Q: The target is a VapC family toxin from a type II toxin-antitoxin system, and the binder is a 63-residue minibinder.
Target sequence: MTVLVDSWCWIEYFIDGKAAAAIEKYLNEGMVFISVINLAEVYKFAILNKSEADADKMVRWMLANSFVIPVDATIALNAAKFNAKQKLGLGDSLIYESAKAHKLKLVTGDPGFKGMRDVEYLGR
Starting binder sequence: SLKKEIDQLEKQLAKPQKRLASLIKKNDDDPGDDEVKSYIKLARKSIAVTKKTIADLKRELAQ

Predicted starting complex, target first:
């Protein structure tokens, strides 16, 4: 199982939500990647809803349990083209194009990705 | 605490290091797979980041 795990999943995991067990299986048995955008999104969530100390801890956990995909020029420009043509915001487009660039399945519960190619949807 | 976080991060390195070893073996068995080579590079960089974080926390703890 070689996957990119979206910010929705990390947050779901940290709050022990309904999908937490499925996400834990990827962490234990799979090879997990993240985008730098996922780091930013989880950090912002934790700053707004917890504390800076908790945010640091959560991001350190993510970094320790995943492999980070940087945003290079190719990913950035492909995401911009996708964002211009689709309903997805730029951040989500960067995540999707990062997964595509590395031939990874994107695991998410964000409804914006539902039904998209190479997406495993864990939302409702 | 800093000491608890350092211990936790050191324990957490076991999985990524095991994954990297598996990728290296896969690359040795099939050197034509460019995706495996790409994953090795990402894995090495990510593990190095965690090792640097551990070193920084140890330095902070010693202060």
């Amino acid at each position: 199982m070689t996957v990119l795990v979206d910010s929705w999943c990390w947050i779901e995991y940290f709050i022990d939500g309904k999908a937490a067990a499925a996400i834990e299986k990827y962490l234990n048995e799979g090879m997990v990647f993240i985008s730098v955008i996922n780091l930013a999104e989880v950090y912002k969530f934790a700053i707004l809803n917890k504390s800076e100390a908790d945010a640091d801890k959560m991001v350190r956990w993510m970094l320790a349990n995943s492999f980070v995909i940087p945003v290079d020029a190719t990913i950035a420009l492909n995401a911009a083209k996708f964002n211009a043509k689709q309903k997805l915001g730029l951040g989500d487009s960067l995540i999707y194009e990062s997964a595509k660039a590395h031939k990874l399945k994107l695991v998410t519960g964000d409804p914006g990705f539902k039904g998209m190619r190479d997406v495993e949807y864990l939302g409702r | 605490s800093l000491k608890k976080e350092i211990d936790q991060l050191e324990k957490q390195l076991a999985k990524p290091q095991k994954r990297l070893a598996s990728l290296i073996k896969k690359n040795d068995d099939d050197p034509g797979d460019d995706e495996v080579k790409s994953y090795i590079k990402l894995a090495r960089k990510s593990i190095a980041v965690t090792k640097k974080t551990i070193a920084d926390l140890k330095r902070e703890l010693a202060q």
Every structure and outcome discussed here is computed, so a change in binding is a prediction, not a measurement. The first trial makes two swaps, Q12W on helix 1 and T53E on helix 2. What happens?

A: The pair is predicted to weaken binding by a large margin, so the start remains the baseline. There, Q12 lies against the target's W61 and A64 and hydrogen-bonds to N65, while T53 touches R60. Neither new side chain is placed confidently. Tryptophan cannot easily replace glutamine's polar link to N65, which may contribute, but the trial cannot separate the two swaps.

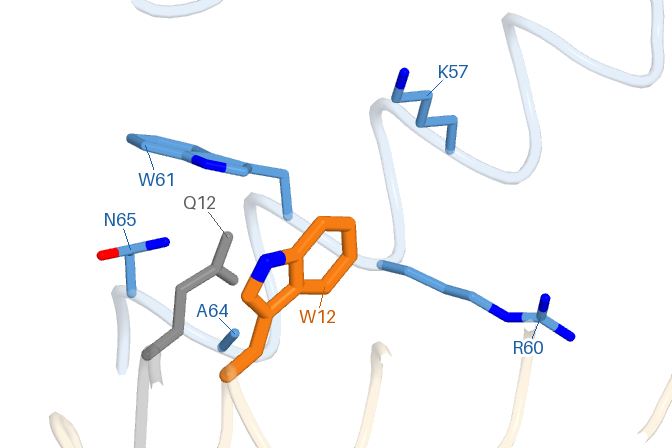
Q12W in close-up, with the old side chain gray, the new one orange and target residues K57, R60, W61, A64 and N65 blue. Only one of the repeated predictions is pictured each time, with dashes for its possible hydrogen bonds; some don't hold up in repeat predictions, and the text doesn't count them.

Q: Next is R19F, further along helix 1. How does it fare?

A: It ranks far worse, and R19 stays. That arginine rests on the target's M31 and F67 and also hydrogen-bonds to the backbone of N28 and G30. F19 keeps both nonpolar contacts but loses the hydrogen bonds, and K15 loses its own to N28. The likely cost is polarity: phenylalanine's side chain cannot hydrogen-bond to that backbone.

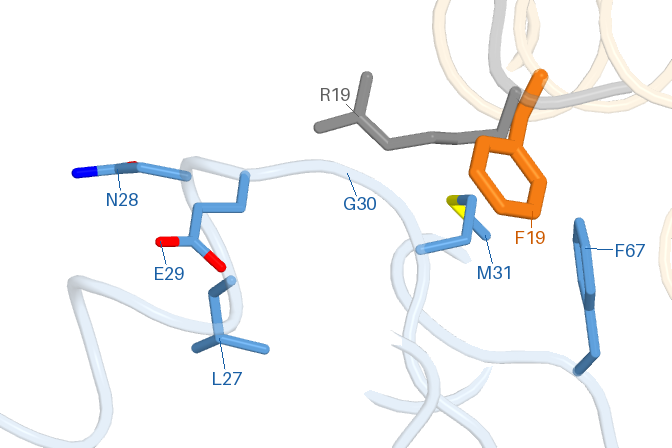
R19F beside target residues L27, N28, E29, G30, M31 and F67.

Q: On helix 2, what does L42F do?

A: The swap is predicted to be strongly deleterious, so L42 is kept. Leucine sits against the target's F33 and I69. F42 holds both and adds P70 and H102, yet the neighboring S38 loses its hydrogen bond to H102. More contact does not mean a better rank here; perhaps the larger ring is too bulky for the site.

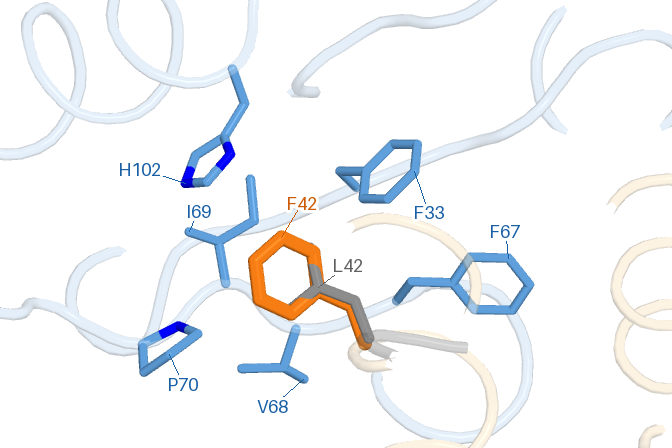
L42F with target residues F33, F67, V68, I69, P70 and H102.

Q: And a polar side chain at the same place, L42Q?

A: That too is far inferior by the score, and the baseline is unchanged. Q42 has no reliable placement, so its contacts cannot be read. A plausible reason is that glutamine's polar end is a poor match for the nonpolar F33 and I69 that leucine covers.

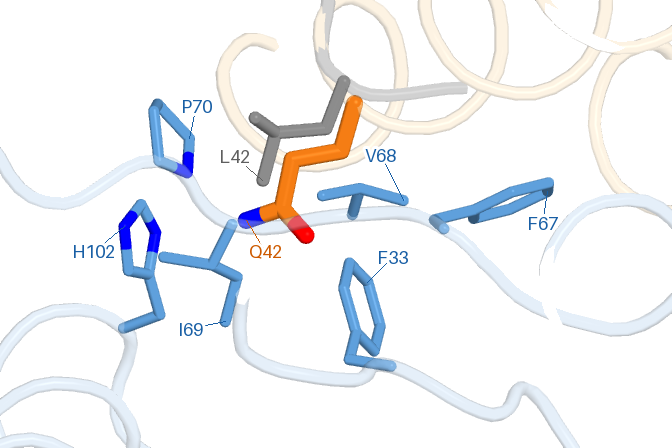
L42Q, laid onto the earlier design's pose, near target residues F33, F67, V68, I69, P70 and H102.

Q: What about Y39N, one helical turn or so before L42?

A: It is predicted to diminish binding greatly, and Y39 remains. The tyrosine covers the target's T2, F33 and L104 and hydrogen-bonds to the backbone of H102. N39 cannot be placed with confidence. Asparagine is small and has no aromatic ring, so it probably cannot cover the same surface.

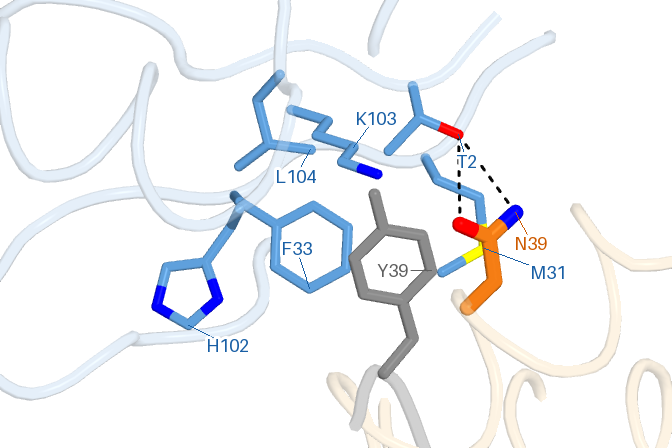
Y39N with target residues T2, M31, F33, H102, K103 and L104.

Q: Back on helix 1, how does K15P rank?

A: Far worse, so K15 stays. In the baseline this lysine hydrogen-bonds to the side chain of target N28. P15 is not modelled confidently. Proline has no polar side chain to replace that bond, and it generally fits poorly inside a helix; either could explain the loss.

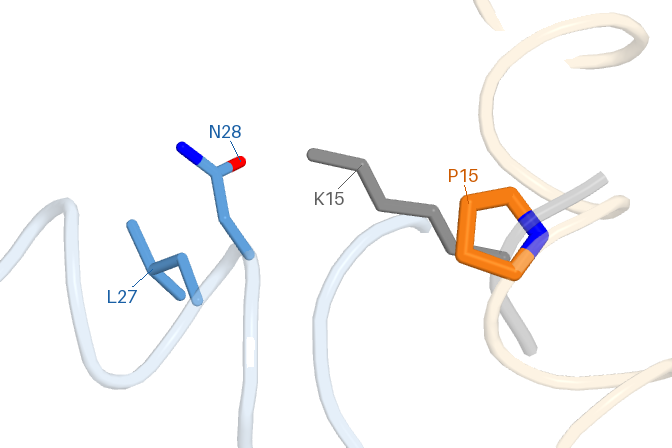
K15P near target residues L27 and N28.

Q: T50V falls on helix 2. Does it matter?

A: Yes: the swap is predicted to strengthen binding, and V50 joins the baseline. T50 touches the target's A64; V50 touches A64 and L63. Valine is similar in size to threonine but lacks its hydroxyl, which probably suits these nonpolar neighbors better.

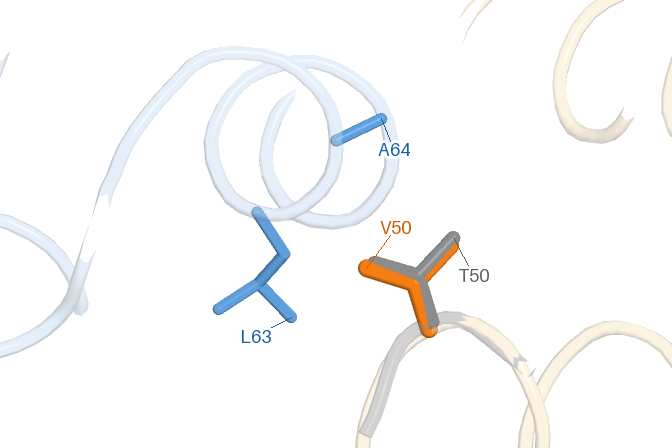
T50V beside target residues L63 and A64.

Q: Now two swaps on helix 1 together, E5K and R19Q?

A: Together they are predicted to be highly deleterious, and neither is kept. E5 forms a salt bridge with the target's R60, whereas K5 makes no steady contact. Q19 still reaches the backbone of G30 and touches F67, but loses N28 and M31. Y39 also loses its hydrogen bond to the H102 backbone. Putting a positive charge near R60 is a likely problem, though the share due to each swap is unknown.

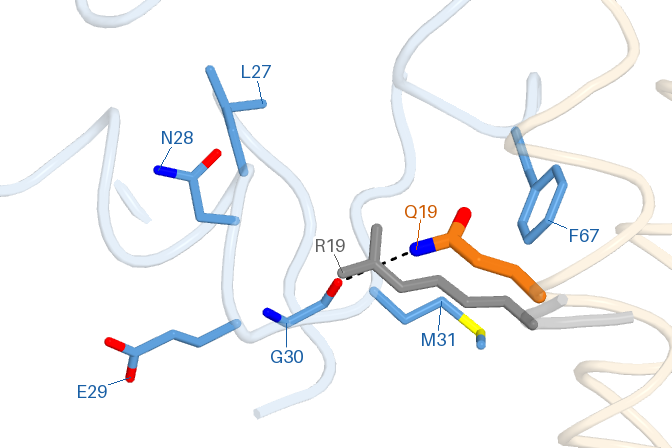
R19Q with target residues L27, N28, E29, G30, M31 and F67.

Q: Position 39 comes up again, as Y39R. Is a longer side chain any use there?

A: Not by these predictions: it ranks far worse, and tyrosine holds its place. R39 has no dependable pose to compare with Y39's contacts to T2, F33, L104 and the H102 backbone. Arginine has length but no aromatic ring, and its positive charge lies in a region that includes the target's K103, so repulsion may add to the loss.

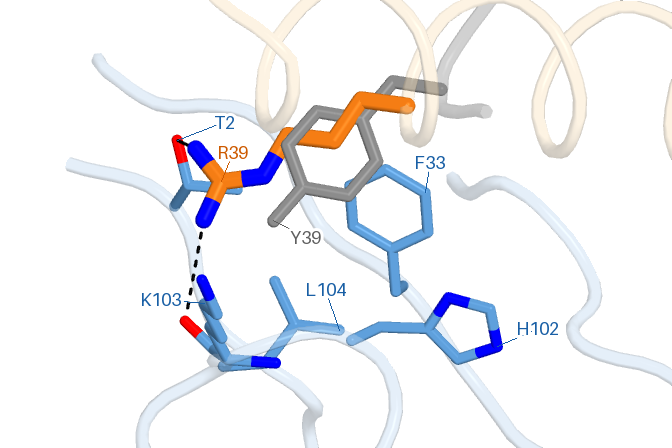
Y39R near target residues T2, F33, H102, K103 and L104.

Q: E5Q changes position 5 alone. What follows?

A: Binding is predicted to weaken greatly, so E5 stays. Q5 loses the salt bridge to R60 and finds no steady partner. The whole pose shifts: L9 leaves R60 and K15 loses its hydrogen bonds to N28 and the L27 backbone, while P16 gains A64 and R19 gains the L27 backbone. Glutamine is close to glutamate in size but uncharged, which points to the charge as what matters.

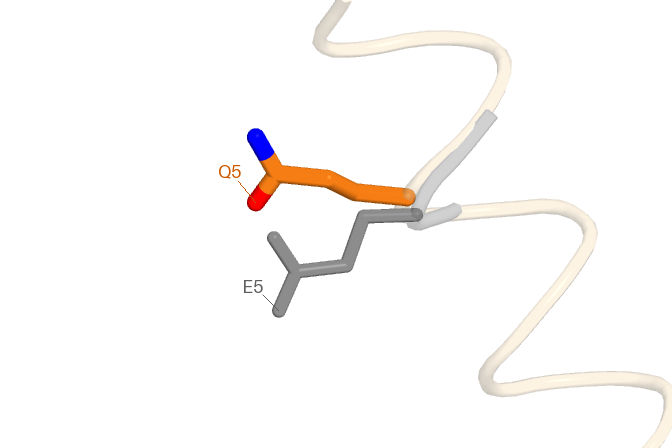
E5Q, with the old binder laid onto the new pose and no target residue close enough to be drawn.

Q: Suppose the acid is kept but shortened, E5D, with L23E added further along helix 1?

A: This pair ranks far worse, and the baseline stands. Neither D5 nor E23 is placed confidently. L23 lies against the target's M31, so a charged glutamate there is a poor match for a nonpolar neighbor. Aspartate's shorter reach toward R60 might also hurt, but the trial does not test it separately.

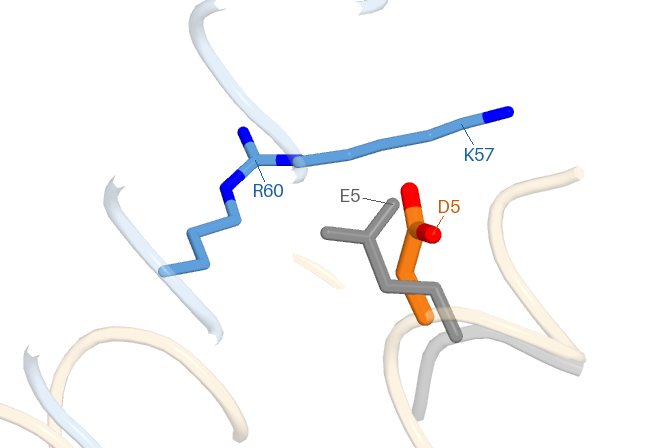
E5D, laid onto the earlier design's pose, near target residues K57 and R60.

Q: And E5Q combined with L42K?

A: Far inferior by the score; both original residues remain. Neither new side chain has a trustworthy pose. E5Q already ranks far worse alone, so this result says little new about L42K, although a charged lysine would be expected to sit badly against F33 and I69.

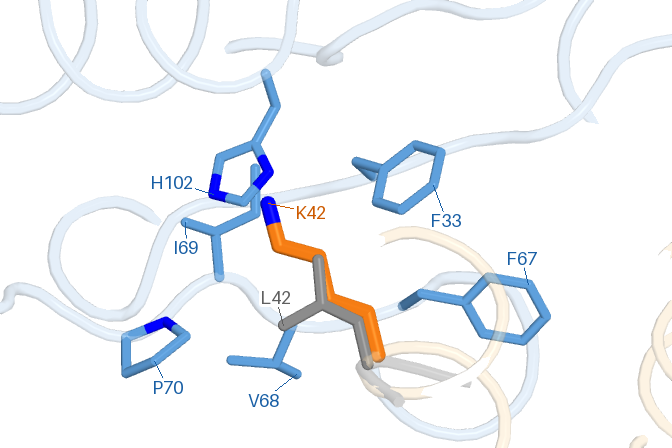
L42K, laid onto the earlier design's pose, with target residues F33, F67, V68, I69, P70 and H102.

Q: What if the charge at position 5 is reversed with E5R?

A: The swap is predicted to be deleterious, plainly though not among the largest losses, and E5 is retained. R5 makes no steady contact, and L9 comes away from R60. Elsewhere Q12 trades A64 for L63, and K15 trades the L27 backbone for N65. Two arginines carry like charges, so R5 cannot replace the salt bridge.

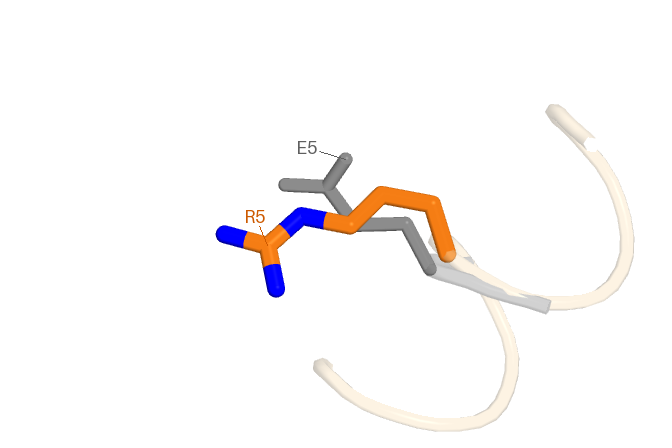
E5R, with the old binder laid onto the new pose and no target residue close enough to be drawn.

Q: Is a nonpolar side chain tolerated there, as in E5V?

A: It is predicted to diminish binding by a wide margin, so the baseline does not move. V5 cannot be located with confidence. Valine has no charge to pair with R60, which is the simplest explanation.

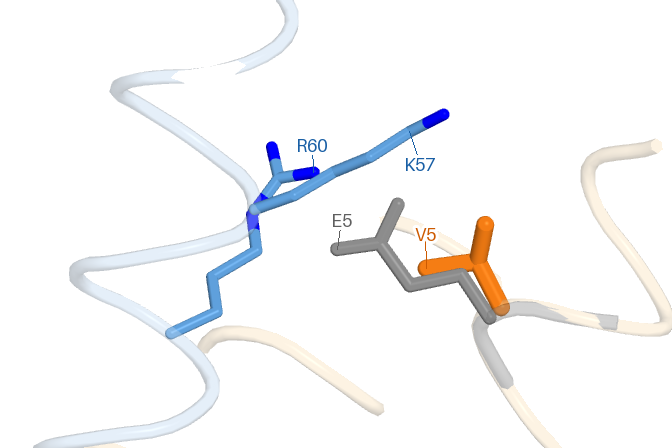
E5V, laid onto the earlier design's pose, near target residues K57 and R60.

Q: Helix 1 now takes R19K and S22I together. What is the outcome?

A: The pair is predicted to boost binding, and both K19 and I22 enter the baseline. K19 keeps M31, F67 and the G30 backbone, and hydrogen-bonds to the backbone of L27 instead of N28. S22 has no steady contact, while I22 reaches M31. K15 loses its bond to the L27 backbone. The added nonpolar contact may help, but the gain belongs to the pair.

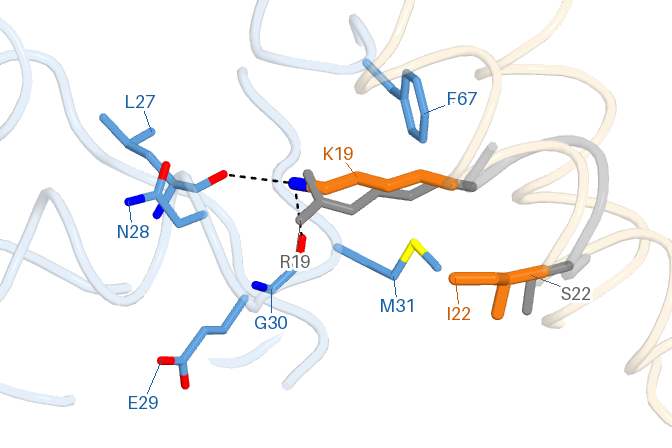
R19K and S22I with target residues L27, N28, E29, G30, M31 and F67.

Q: Position 5 once more, with E5L?

A: It ranks far worse, and glutamate stays. L5 has no steady contact and the pose shifts: L9 loses R60 and K15 loses N28, while Q12 gains L63 and P16 gains A64. Leucine is larger than valine but equally uncharged, so it cannot restore the salt bridge either.

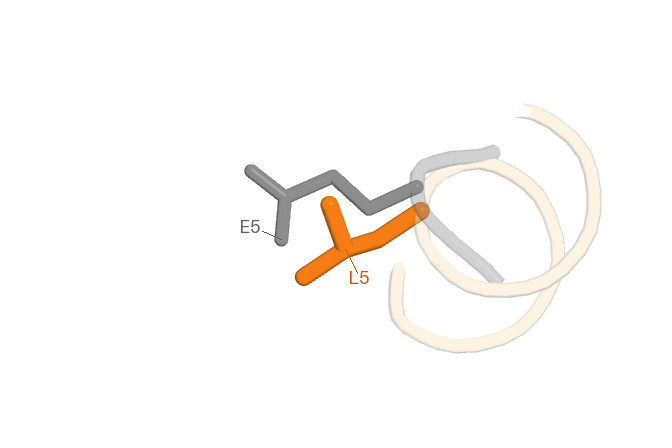
E5L, with the old binder laid onto the new pose and no target residue close enough to be drawn.

Q: What does K19V do to the newly placed lysine?

A: It is predicted to weaken binding severely, so K19 remains. V19 still touches M31 and F67 but loses the hydrogen bonds to the backbone of L27 and G30. I22 and L23 also come off M31. As with R19F, nonpolar contact survives while the polar link disappears, which is probably the costly part.

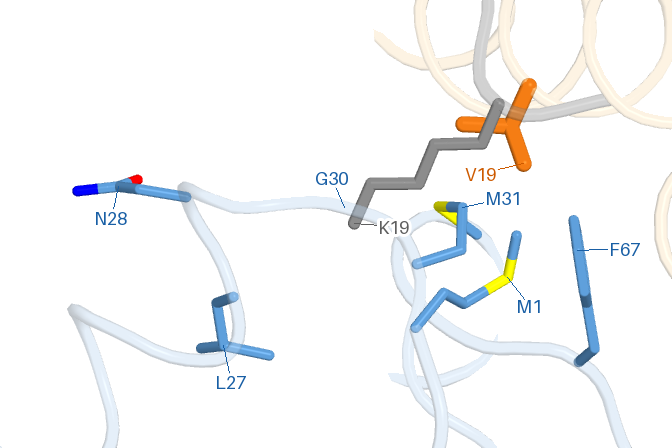
K19V near target residues M1, L27, N28, G30, M31 and F67.

Q: And P16A, in the middle of helix 1?

A: This swap is predicted to be beneficial, and A16 is carried forward. P16 rests on the target's F67, which A16 only grazes. Q12 gains W61 and contact with N65, including a hydrogen bond, but K15 loses N28, K19 loses F67 and V50 loses L63. The contacts are therefore mixed; alanine's better fit within a helix is a possible reason.

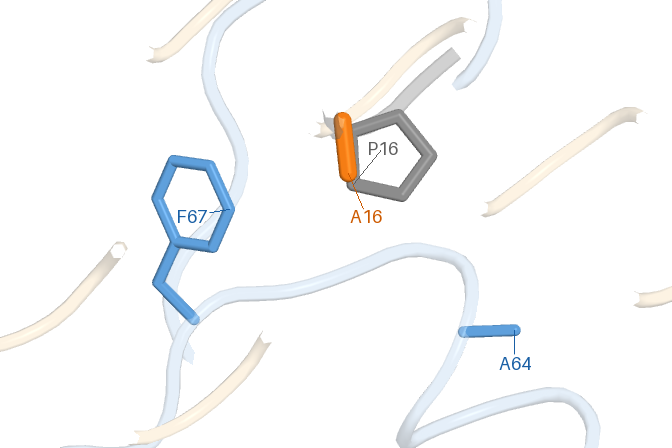
P16A with target residues A64 and F67.

Q: Then L9A on helix 1 with S46N on helix 2?

A: The two rank far worse together, and neither is adopted. L9 has only slight contact with R60 and A64, while S46 touches F67 and hydrogen-bonds to the V68 backbone. Neither replacement is confidently placed. Asparagine is bulkier than serine and may not fit, but the loss cannot be assigned to one swap.

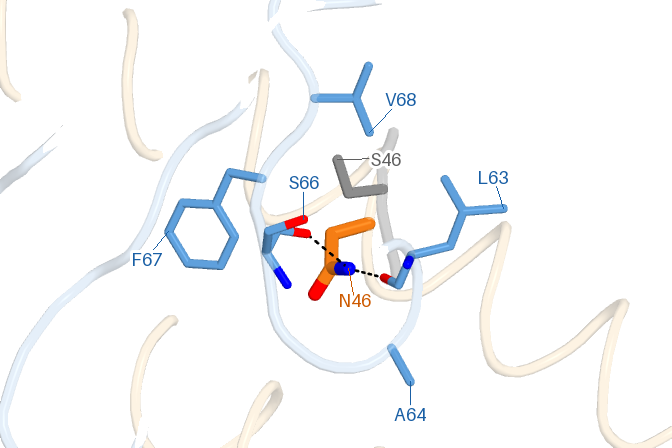
S46N near target residues L63, A64, S66, F67 and V68.

Q: Which design stands best overall?

A: The baseline after P16A, which carries T50V, R19K, S22I and P16A. It is predicted to be far superior to the start, with a confidently modelled interface.
Final binder sequence: SLKKEIDQLEKQLAKAQKKLAILIKKNDDDPGDDEVKSYIKLARKSIAVVKKTIADLKRELAQ

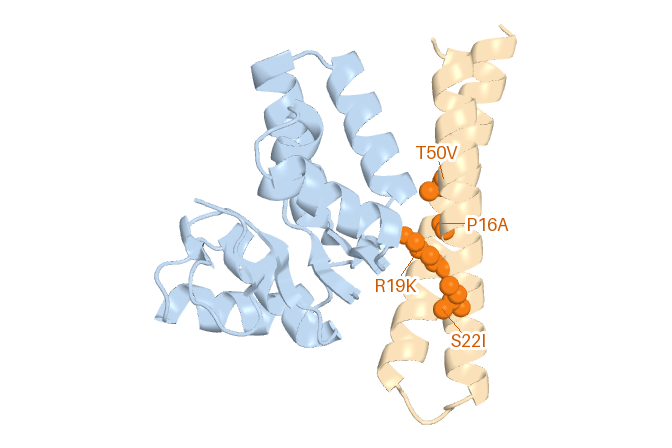
The whole final complex, with the target pale blue, the binder pale orange and the side chains that differ from the start as orange spheres.

Q: So what does this target want from a binder?

A: The predictions favor glutamate at position 5, facing R60: K, Q, R, V and L all lose, some in pairs, and aspartate is untested alone. Position 19 favors a long, positively charged side chain that reaches the backbone around G30 while lying on M31. Avoid F or V there; Q also lost, but only alongside E5K.

On helix 2, Y39 should stay aromatic and able to hydrogen-bond, covering T2, F33, H102 and L104. L42 should stay a leucine against F33 and I69, since both a larger ring and a polar side chain rank far worse. A small nonpolar valine suits position 50, beside A64. Serine at 46 and glutamine at 12 make polar links worth keeping, to the V68 backbone and to N65, though their replacements were tried only in pairs.

On helix 1, proline is disfavored at 15 and alanine is preferred to it at 16. Leucine at 23 meets M31, where an acid looks unwise but was not isolated. I22 came in with K19, and its contact with M31 does not persist in the final model, so its own value remains open.